The target is bacterial aspartate 1-decarboxylase.

Target sequence: MKHRTMLKSKIHRATVTQADLHYVGSLTIDTDLMKAADLLPGELVHVVDIDNGARLETYVIEGEPGSGVIGINGAAARLVHTGDLVIIIAYAQVTDDEVDGHRPQVVFVDGENRQVGTGHDPAQPQPEDHLPTGHTPNGTPGT

Starting minibinder: MAEEVRRLARGAVRMGVRTPAELREFIDNVKGALRIAFEPPPTPEEQRELYRRLRARMRAEGYEEFANAQ

The predicted pose of the binder on its target:
Amino acid sequence: MKHRTMLKSKIHRATVTQADLHYVGSLTIDTDLMKAADLLPGELVHVVDIDNGARLETYVIEGEPGSGVIGINGAAARLVHTGDLVIIIAYAQVTDDEVDGHRPQVVFVDGENRQVGTGHDPAQPQPEDHLPTGHTPNGTPGT
Amino acid sequence: MAEEVRRLARGAVRMGVRTPAELREFIDNVKGALRIAFEPPPTPEEQRELYRRLRARMRAEGYEEFANAQ
């Protein structure tokens, strides 16, 4: 029987809300986001900091549901800072029999880490790219 | 583009980037991270703007090694 390492979970461009150098190495995630991304307490995740290129592996612990918490704990807090955008990635071993039915859980969040969408394509663009009219970044007139 | 460049500039400063060579390494690390995450890299225009912003900031802070950076 052959096993393949497949993307299982991705939380896309979440904002780090706290960093605690003095706590045990872990990543605190809002439990509502964990459920949406199919993440369990103790699960191994990869964290990619897209503001500075830092990359690390750690274990997930539960944060307050609905809080939007993304907490970098332990030595990783020297590299990943509050306010950074991160991508949180988990992989699973999938058998050949499971591959055709395998769908990764990709969760999109807003600036407060509230879920704004889901998908199954890891390359899917952020759903709120180019927000509805009324706010354009370029030459924002009128205020 | 402006938001991405702003975030990268803050990231570079927080990581202690002070020279053009360090900025190139920083950009390479960011590109590697983005590839792992299935994200597009910074565009050449974004990279040029990042370079310009860092040069201006490092000059203002007294780090003149960027003076000959192009």

All structures and binding changes here are computed, not measured, and reflect how a model rates each mutant's interface.

Problem: Binder F26 and L34, both in helix 2, rest against target N52 and I50, respectively. Is the target predicted to be bound less tightly after F26Y/L34F?

Solution: Yes, less tightly, so the starting sequence remains the working design. The model cannot place this mutant with confidence. Both mutations add bulk, which may crowd the target's I50–N52 loop, but their effects cannot be separated.

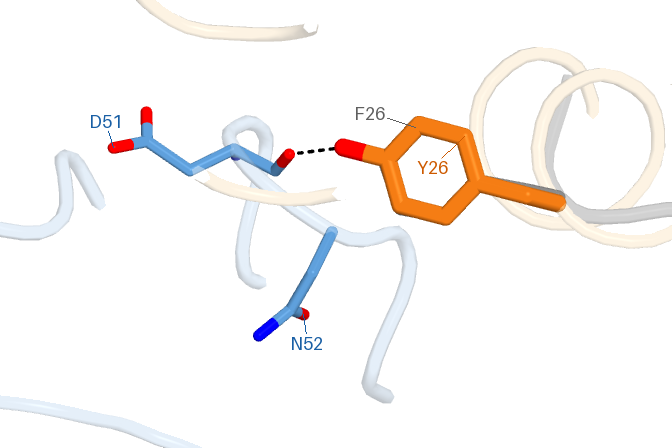
F26Y near target D51 and N52, with the old side chain gray, the new one orange and target residues blue. In every panel, a dashed line is a polar contact in that particular model; only those that persist from model to model count as bonds in the text.

Problem: Binder A37, at the end of helix 2, touches target V48 and I87 and makes a backbone hydrogen bond to target K10. In the following loop, binder F38 touches target P122. Does the model expect tighter or looser binding after A37V/F38P?

Solution: Much looser, with no reliable pose. Branched valine and rigid proline both restrict the backbone, so either could distort the end of the helix where it meets the target's strands.

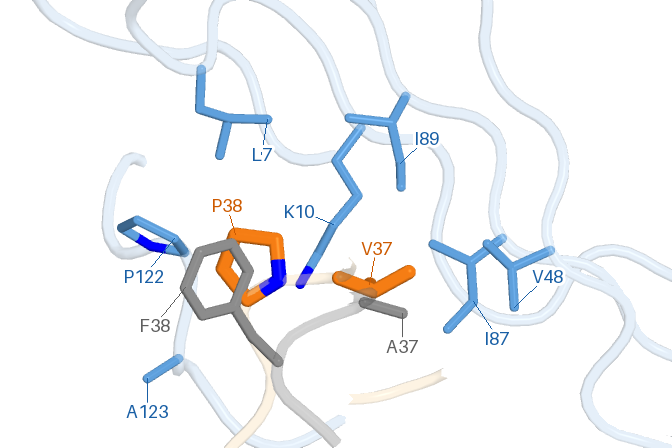
A37V/F38P with target K10, V48, I87 and P122.

Problem: Binder F26 lies against target N52, and binder F38 against target P122. What is the expected binding outcome of F26Y/F38S relative to the working design?

Solution: Likely impaired, and the pose is uncertain. F26Y has now appeared in two losing mutants, which hints that the added hydroxyl is unwelcome, though it has not been tested alone.

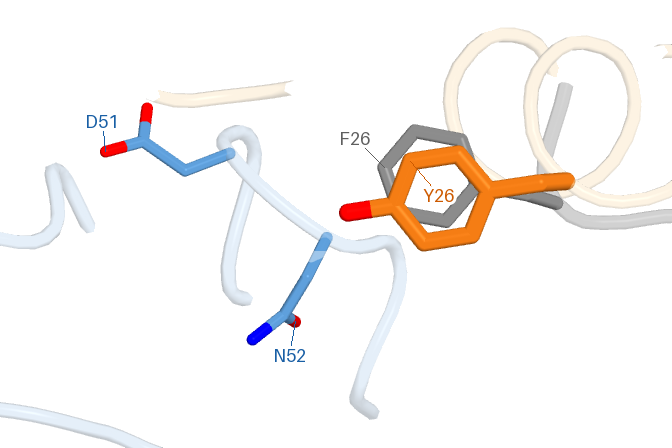
F26Y near target D51 and N52, with the mutant laid onto the earlier design's pose.

Problem: Binder R14, in helix 1, touches target H81, hydrogen-bonds to the backbone of target T82 and forms a salt bridge with target D84. Binder F38 touches target P122. Is R14L/F38G a predicted gain or loss for binding?

Solution: Seemingly a gain, and this becomes the working design. Binder L14 keeps only the H81 contact, while G38 just grazes target K10. Two more salt bridges disappear, from binder E4 to target R13 and from binder E39 to target K10. These losses do not explain an improvement. Leucine may cover the histidine ring well, or glycine may let the loop settle more easily.

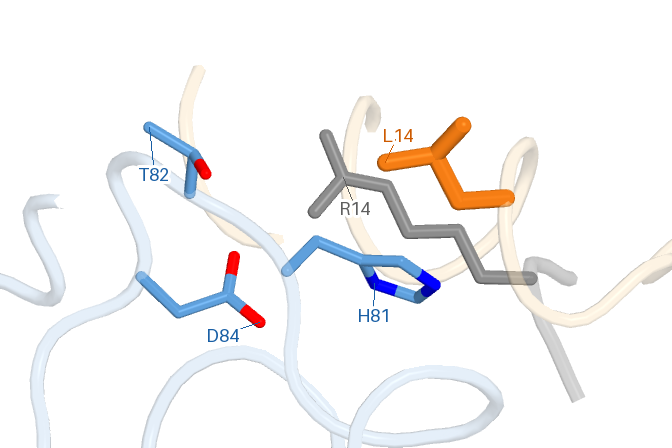
R14L beside target H81, T82 and D84.

Problem: Binder G11, in helix 1, only brushes target D51 and N52, while binder I36, in helix 2, leans on target R55. Is the target predicted to be bound less tightly after G11S/I36E?

Solution: Yes, less tightly, and the mutant is set aside. The new contacts look attractive: binder S11 presses on target D51, and binder E36 adds a salt bridge to target R55. One possibility is that the helix sits so close to the target loop that even serine takes up too much room.

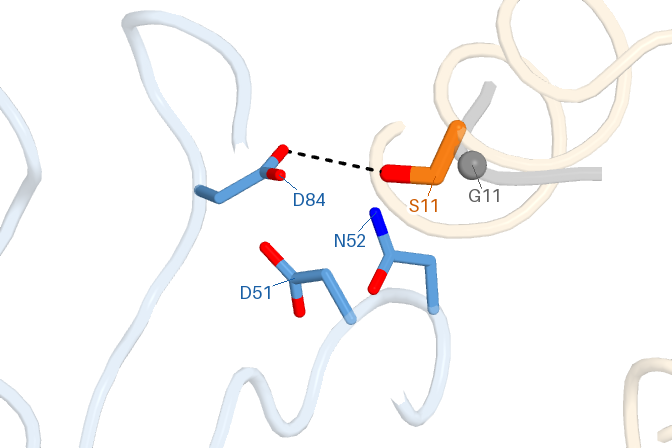
G11S near target D51, N52 and D84.

Problem: Binder R7, in helix 1, lies against target D51 and L85 and forms a salt bridge with D51, though it also sits near the positive target R13. Binder L34 touches target I50. Should we expect tighter or looser binding after R7M/L34M?

Solution: Much looser, and the model finds no convincing placement. Methionine can mimic arginine's long hydrocarbon stem but has no charge to offer D51. That is a plausible cause, although L34M may contribute.

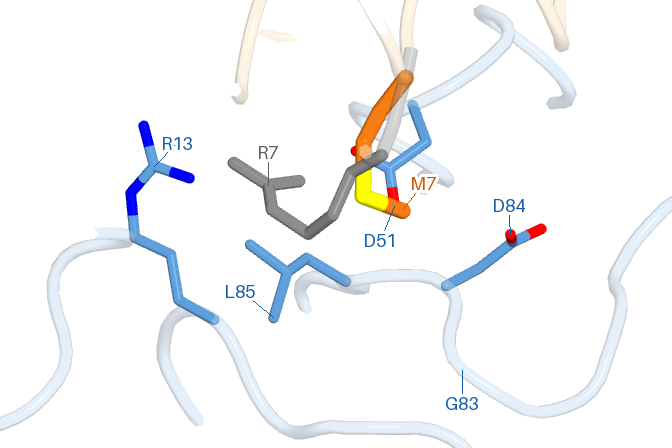
R7M among target R13, D51 and L85.

Problem: In the binder's loop, G38 grazes target K10 and P40 has no lasting target contact. How is G38F/P40E expected to bind relative to the working design?

Solution: Likely worse, so both positions stay as they are. The restored F38 touches target L7 and P122 and makes a backbone hydrogen bond to target K10, and binder E39 regains its salt bridge to that lysine. Binder E40 makes no steady contact. The extra contacts do not account for the loss, which could reflect a loop that benefits from glycine's freedom or proline's stiffness.

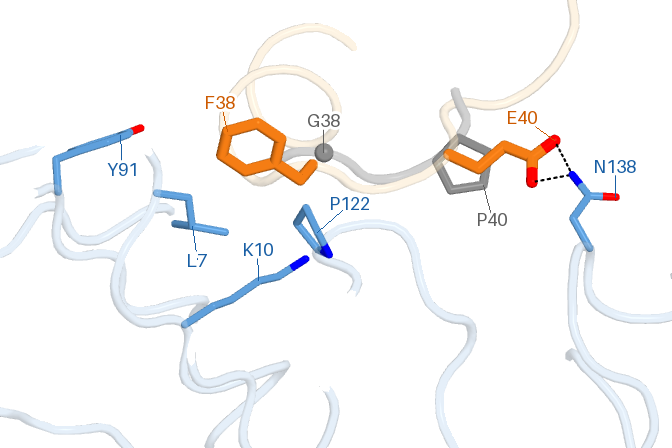
G38F/P40E with target L7, K10 and P122.

Problem: Binder E4, in helix 1, now has no steady partner on the target, and binder I36 leans on target R55. Does the model see E4R/I36E as a gain or a loss for binding?

Solution: Seemingly a gain, and both mutations join the working design. Binder R4 stays free, while E36 touches target V48 and R55 and forms a salt bridge with R55. The pose shifts, separating binder A37 from target V48 and binder E39 from target I87. Glutamate is a natural partner for R55, but I36E also appeared in a losing mutant. Either G11S masked its benefit there, or E4R matters here.

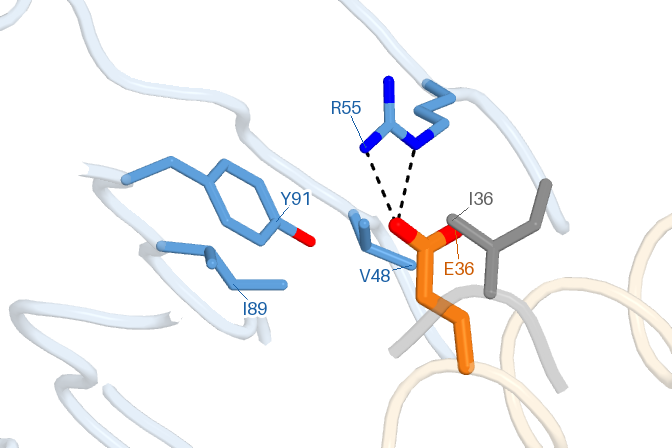
I36E near target V48 and R55.

Problem: In helix 2, binder N29 rests on target G53 and binder V30 on target N52. Is the target predicted to be bound less tightly after N29Y/V30S?

Solution: Yes, far less tightly, and no dependable pose emerges. Target G53 has no side chain, so the helix can approach closely, perhaps too closely for tyrosine. Serine also gives up valine's nonpolar surface and may weaken the helix.

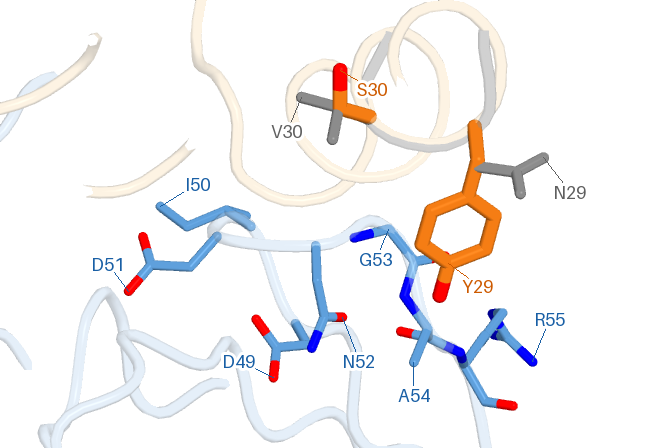
N29Y/V30S near target N52 and G53, with the mutant laid onto the earlier design's pose.

Problem: Binder E36 touches target V48 and forms a salt bridge with target R55. Binder A37 touches target I87 and makes a backbone hydrogen bond to target K10. Is binding predicted to be tighter or looser after E36M/A37W?

Solution: Much looser. Binder M36 hardly reaches R55, and W37 lies on target V48 and I89 without alanine's hydrogen bond. The pose shifts, bringing binder M15 against target L79. The lost charge pair may be costly, and the large ring may displace the helix despite finding nonpolar partners.

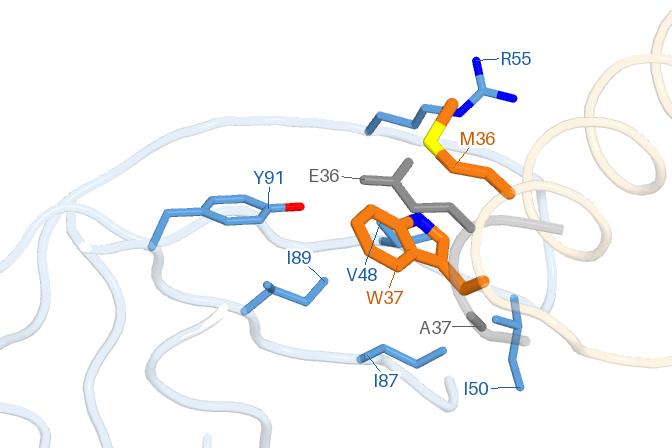
E36M/A37W with target V48, R55, I87 and I89.

Problem: Binder E3, in the opening loop, and R6, in helix 1, make no steady contact with the target. What binding outcome is expected for E3S/R6E relative to the working design?

Solution: Likely improved, and the pair is carried forward. Neither new residue engages the target. Binder R7 loses a hydrogen bond to the backbone of target G83 and sits near the like charge of target R13, so the contacts offer no explanation. The benefit may be internal, since serine can cap a helix and glutamate suits its first turn.

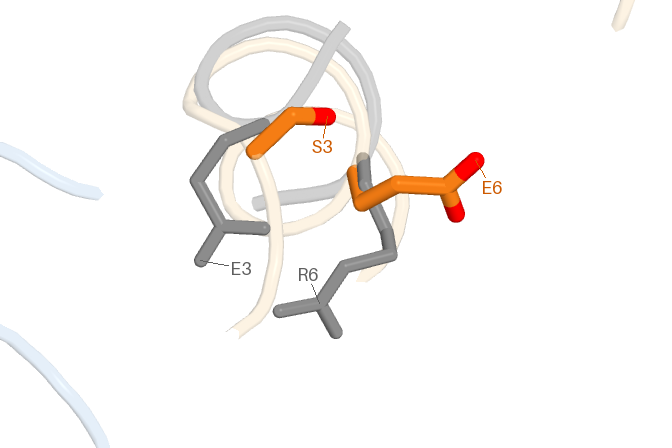
E3S/R6E, with no target residue close enough to be drawn.

Problem: Binder R7 pairs with target D51, touches target L85 and lies near target R13. Binder L34 rests on target I50. Is R7H/L34R a predicted gain or loss for binding?

Solution: Seemingly a large loss. Binder H7 still touches D51 and L85, but a hydrogen bond replaces the salt bridge. Binder R34 touches I50 and hydrogen-bonds to its backbone. As the pose shifts, binder E39 meets target I50 and binder N29 leaves target G53. Mostly neutral histidine is probably a poor substitute for arginine, and a charge at 34 may not suit the nonpolar I50.

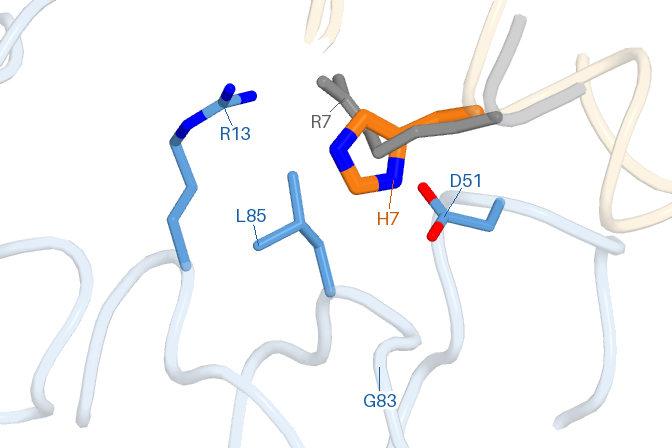
R7H near target R13, D51 and L85.

Problem: Binder R7 holds its salt bridge with target D51, and binder F26 covers target N52. Is the target predicted to be bound less tightly after R7H/F26V?

Solution: Yes, far less tightly, and this time the pose is unreliable. Histidine again removes the full positive charge, while valine may be too short to reach N52. Both sides of the binder's grip on this target loop could suffer.

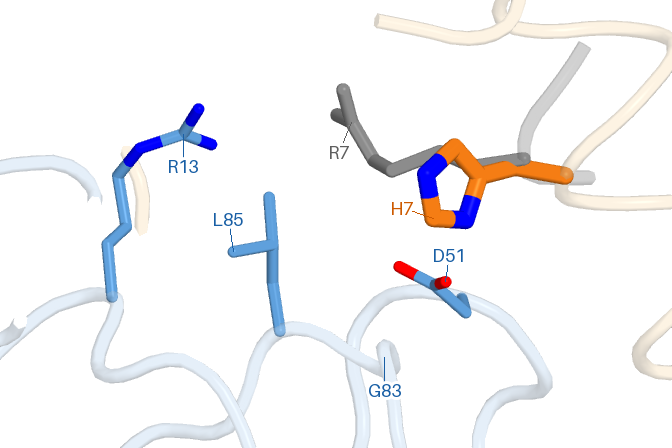
R7H with target R13, D51, G83 and L85.

Problem: Binder R7 contacts target D51 and L85. In the loop, binder E39 lies against target H12 and R13, with a hydrogen bond to the first and a salt bridge to the second. Does the model expect tighter or looser binding after R7I/E39N?

Solution: Much looser, with no trustworthy placement. Each mutation shortens a side chain and removes a charge that complements the target, so two salt bridges are probably lost at once.

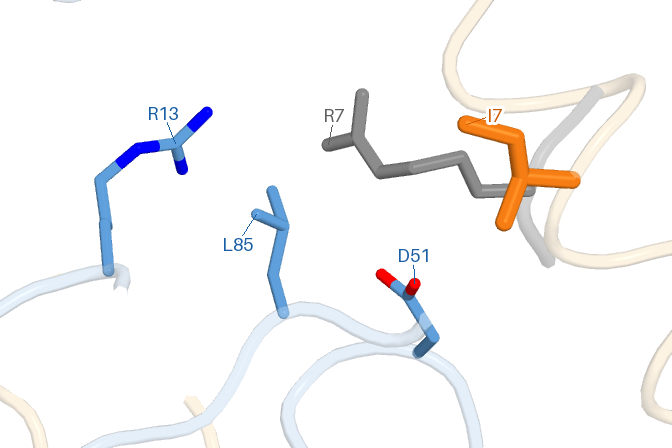
R7I near target R13, D51 and L85, with the mutant laid onto the earlier design's pose.

Problem: Binder L34 touches target I50, and binder A37 now touches only target I87. How is L34W/A37D expected to bind relative to the working design?

Solution: Likely far worse. Binder W34 touches I50 and hydrogen-bonds to its backbone. Binder D37 contacts I50 and I87, hydrogen-bonds to target H12 and forms a salt bridge with target R13. However, the pose shifts. Binder R7 regains its bond to the target G83 backbone and moves away from R13, but both it and binder L8 stop packing against target D51. Larger residues on helix 2 may be prying helix 1 out of position.

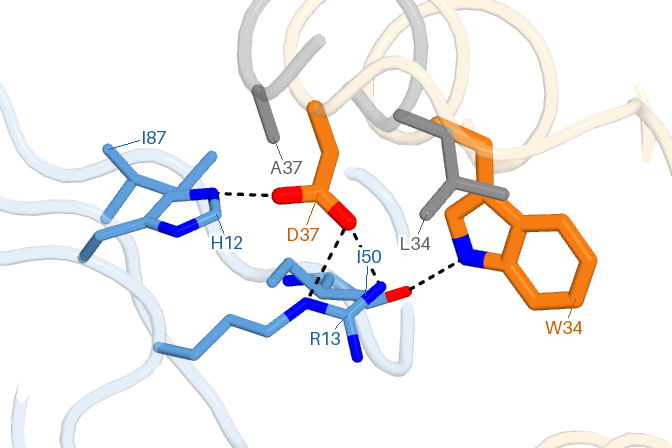
L34W/A37D with target H12, R13, I50 and I87.

Problem: Binder A33, in helix 2, nestles against target I50 and G53, while binder E39 engages target H12 and R13. Is A33K/E39Q a predicted gain or loss for binding?

Solution: Seemingly a large loss, and the model is unsure where the binder sits. Lysine may not fit alanine's space and brings a positive charge toward target R55. Glutamine keeps glutamate's length but cannot form its salt bridge.

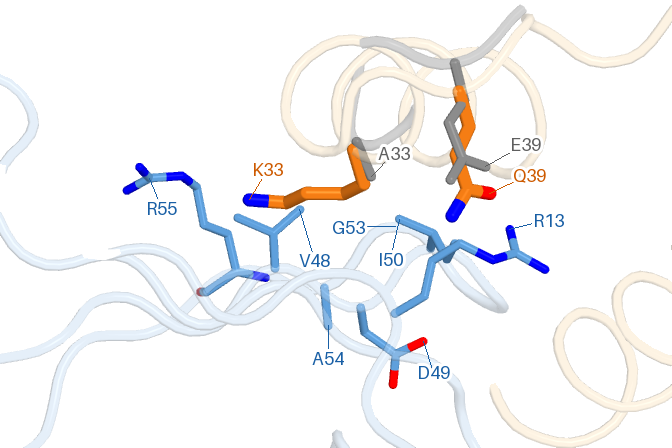
A33K/E39Q near target R13, I50, G53 and R55, with the mutant laid onto the earlier design's pose.

Problem: In helix 1, binder L8 rests on target D51. Binder R10 hydrogen-bonds to the backbone of target T82 and forms a salt bridge with target D84, as binder R14 once did. Is the target predicted to be bound less tightly after L8M/R10Y?

Solution: Yes, far less tightly. Binder M8 only skims D51, and Y10 finds no steady partner. Losing arginine's two polar links seems the likelier cause, though poorer packing at 8 may add to it.

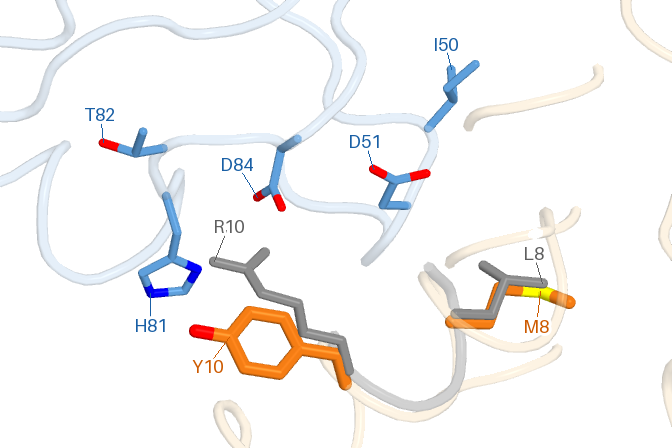
L8M/R10Y with target D51, T82 and D84.

Problem: Binder R7 pairs with target D51, and binder R10 with target T82 and D84. Should we expect tighter or looser binding after R7Q/R10K?

Solution: Much looser, without a credible pose. Glutamine removes the charge at 7, like every other replacement tried there. Lysine keeps the charge at 10 but lacks arginine's broad hydrogen-bonding head, so it may struggle to serve both partners.

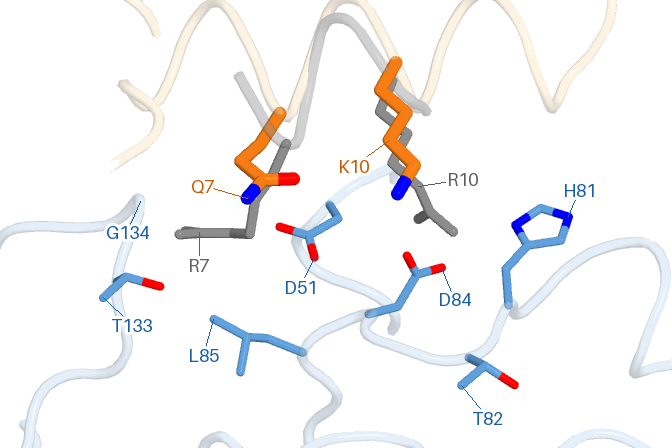
R7Q/R10K with target D51, T82, D84 and L85.

The best design overall is the working design, which carries E3S/E4R/R6E/R14L/I36E/F38G. It has a confidently modelled interface and is predicted to bind far better than the start.

Final sequence: MASRVERLARGAVLMGVRTPAELREFIDNVKGALREAGEPPPTPEEQRELYRRLRARMRAEGYEEFANAQ

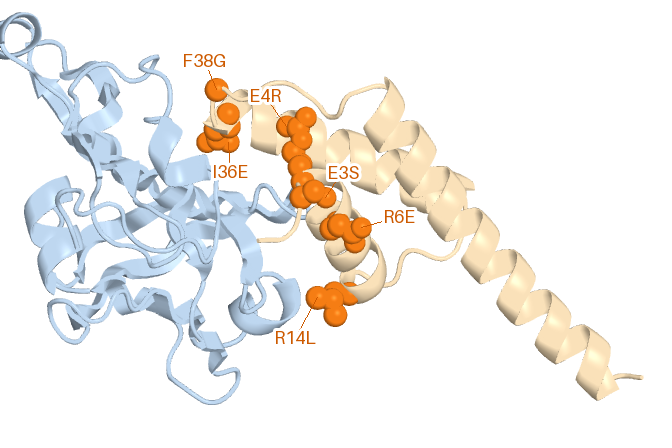
The whole final complex, with the target pale blue, the binder pale orange and side chains that differ from the start shown as orange spheres.

The predictions favor a binder that grips the target's I50–G53 loop with two helices and matches the charges around it. Helix 1 offers R7 to target D51 and R10 to target T82 and D84. On the other side, the acidic binder E36 meets target R55, and E39 meets target H12 and R13.

Between these charges, the model prefers a close, mostly nonpolar fit: binder L8 on target D51, L14 on target H81, L34 on target I50, and M15, F26 and V30 around target N52. Modest side chains complete it, with binder N29 on target G53, A33 on target I50 and G53, and A37 on target I87. The best design also keeps glycine at 11 and 38, and has S3 and E6 at the start of helix 1.

Because every mutant carries two mutations, these preferences are inferences. They argue against neutralizing binder positions 7, 10, 36 or 39, and against adding bulk at 29, 33, 34 or 37. They also warn against judging a mutant by its new contacts alone, since several gain contacts and are still predicted to bind worse.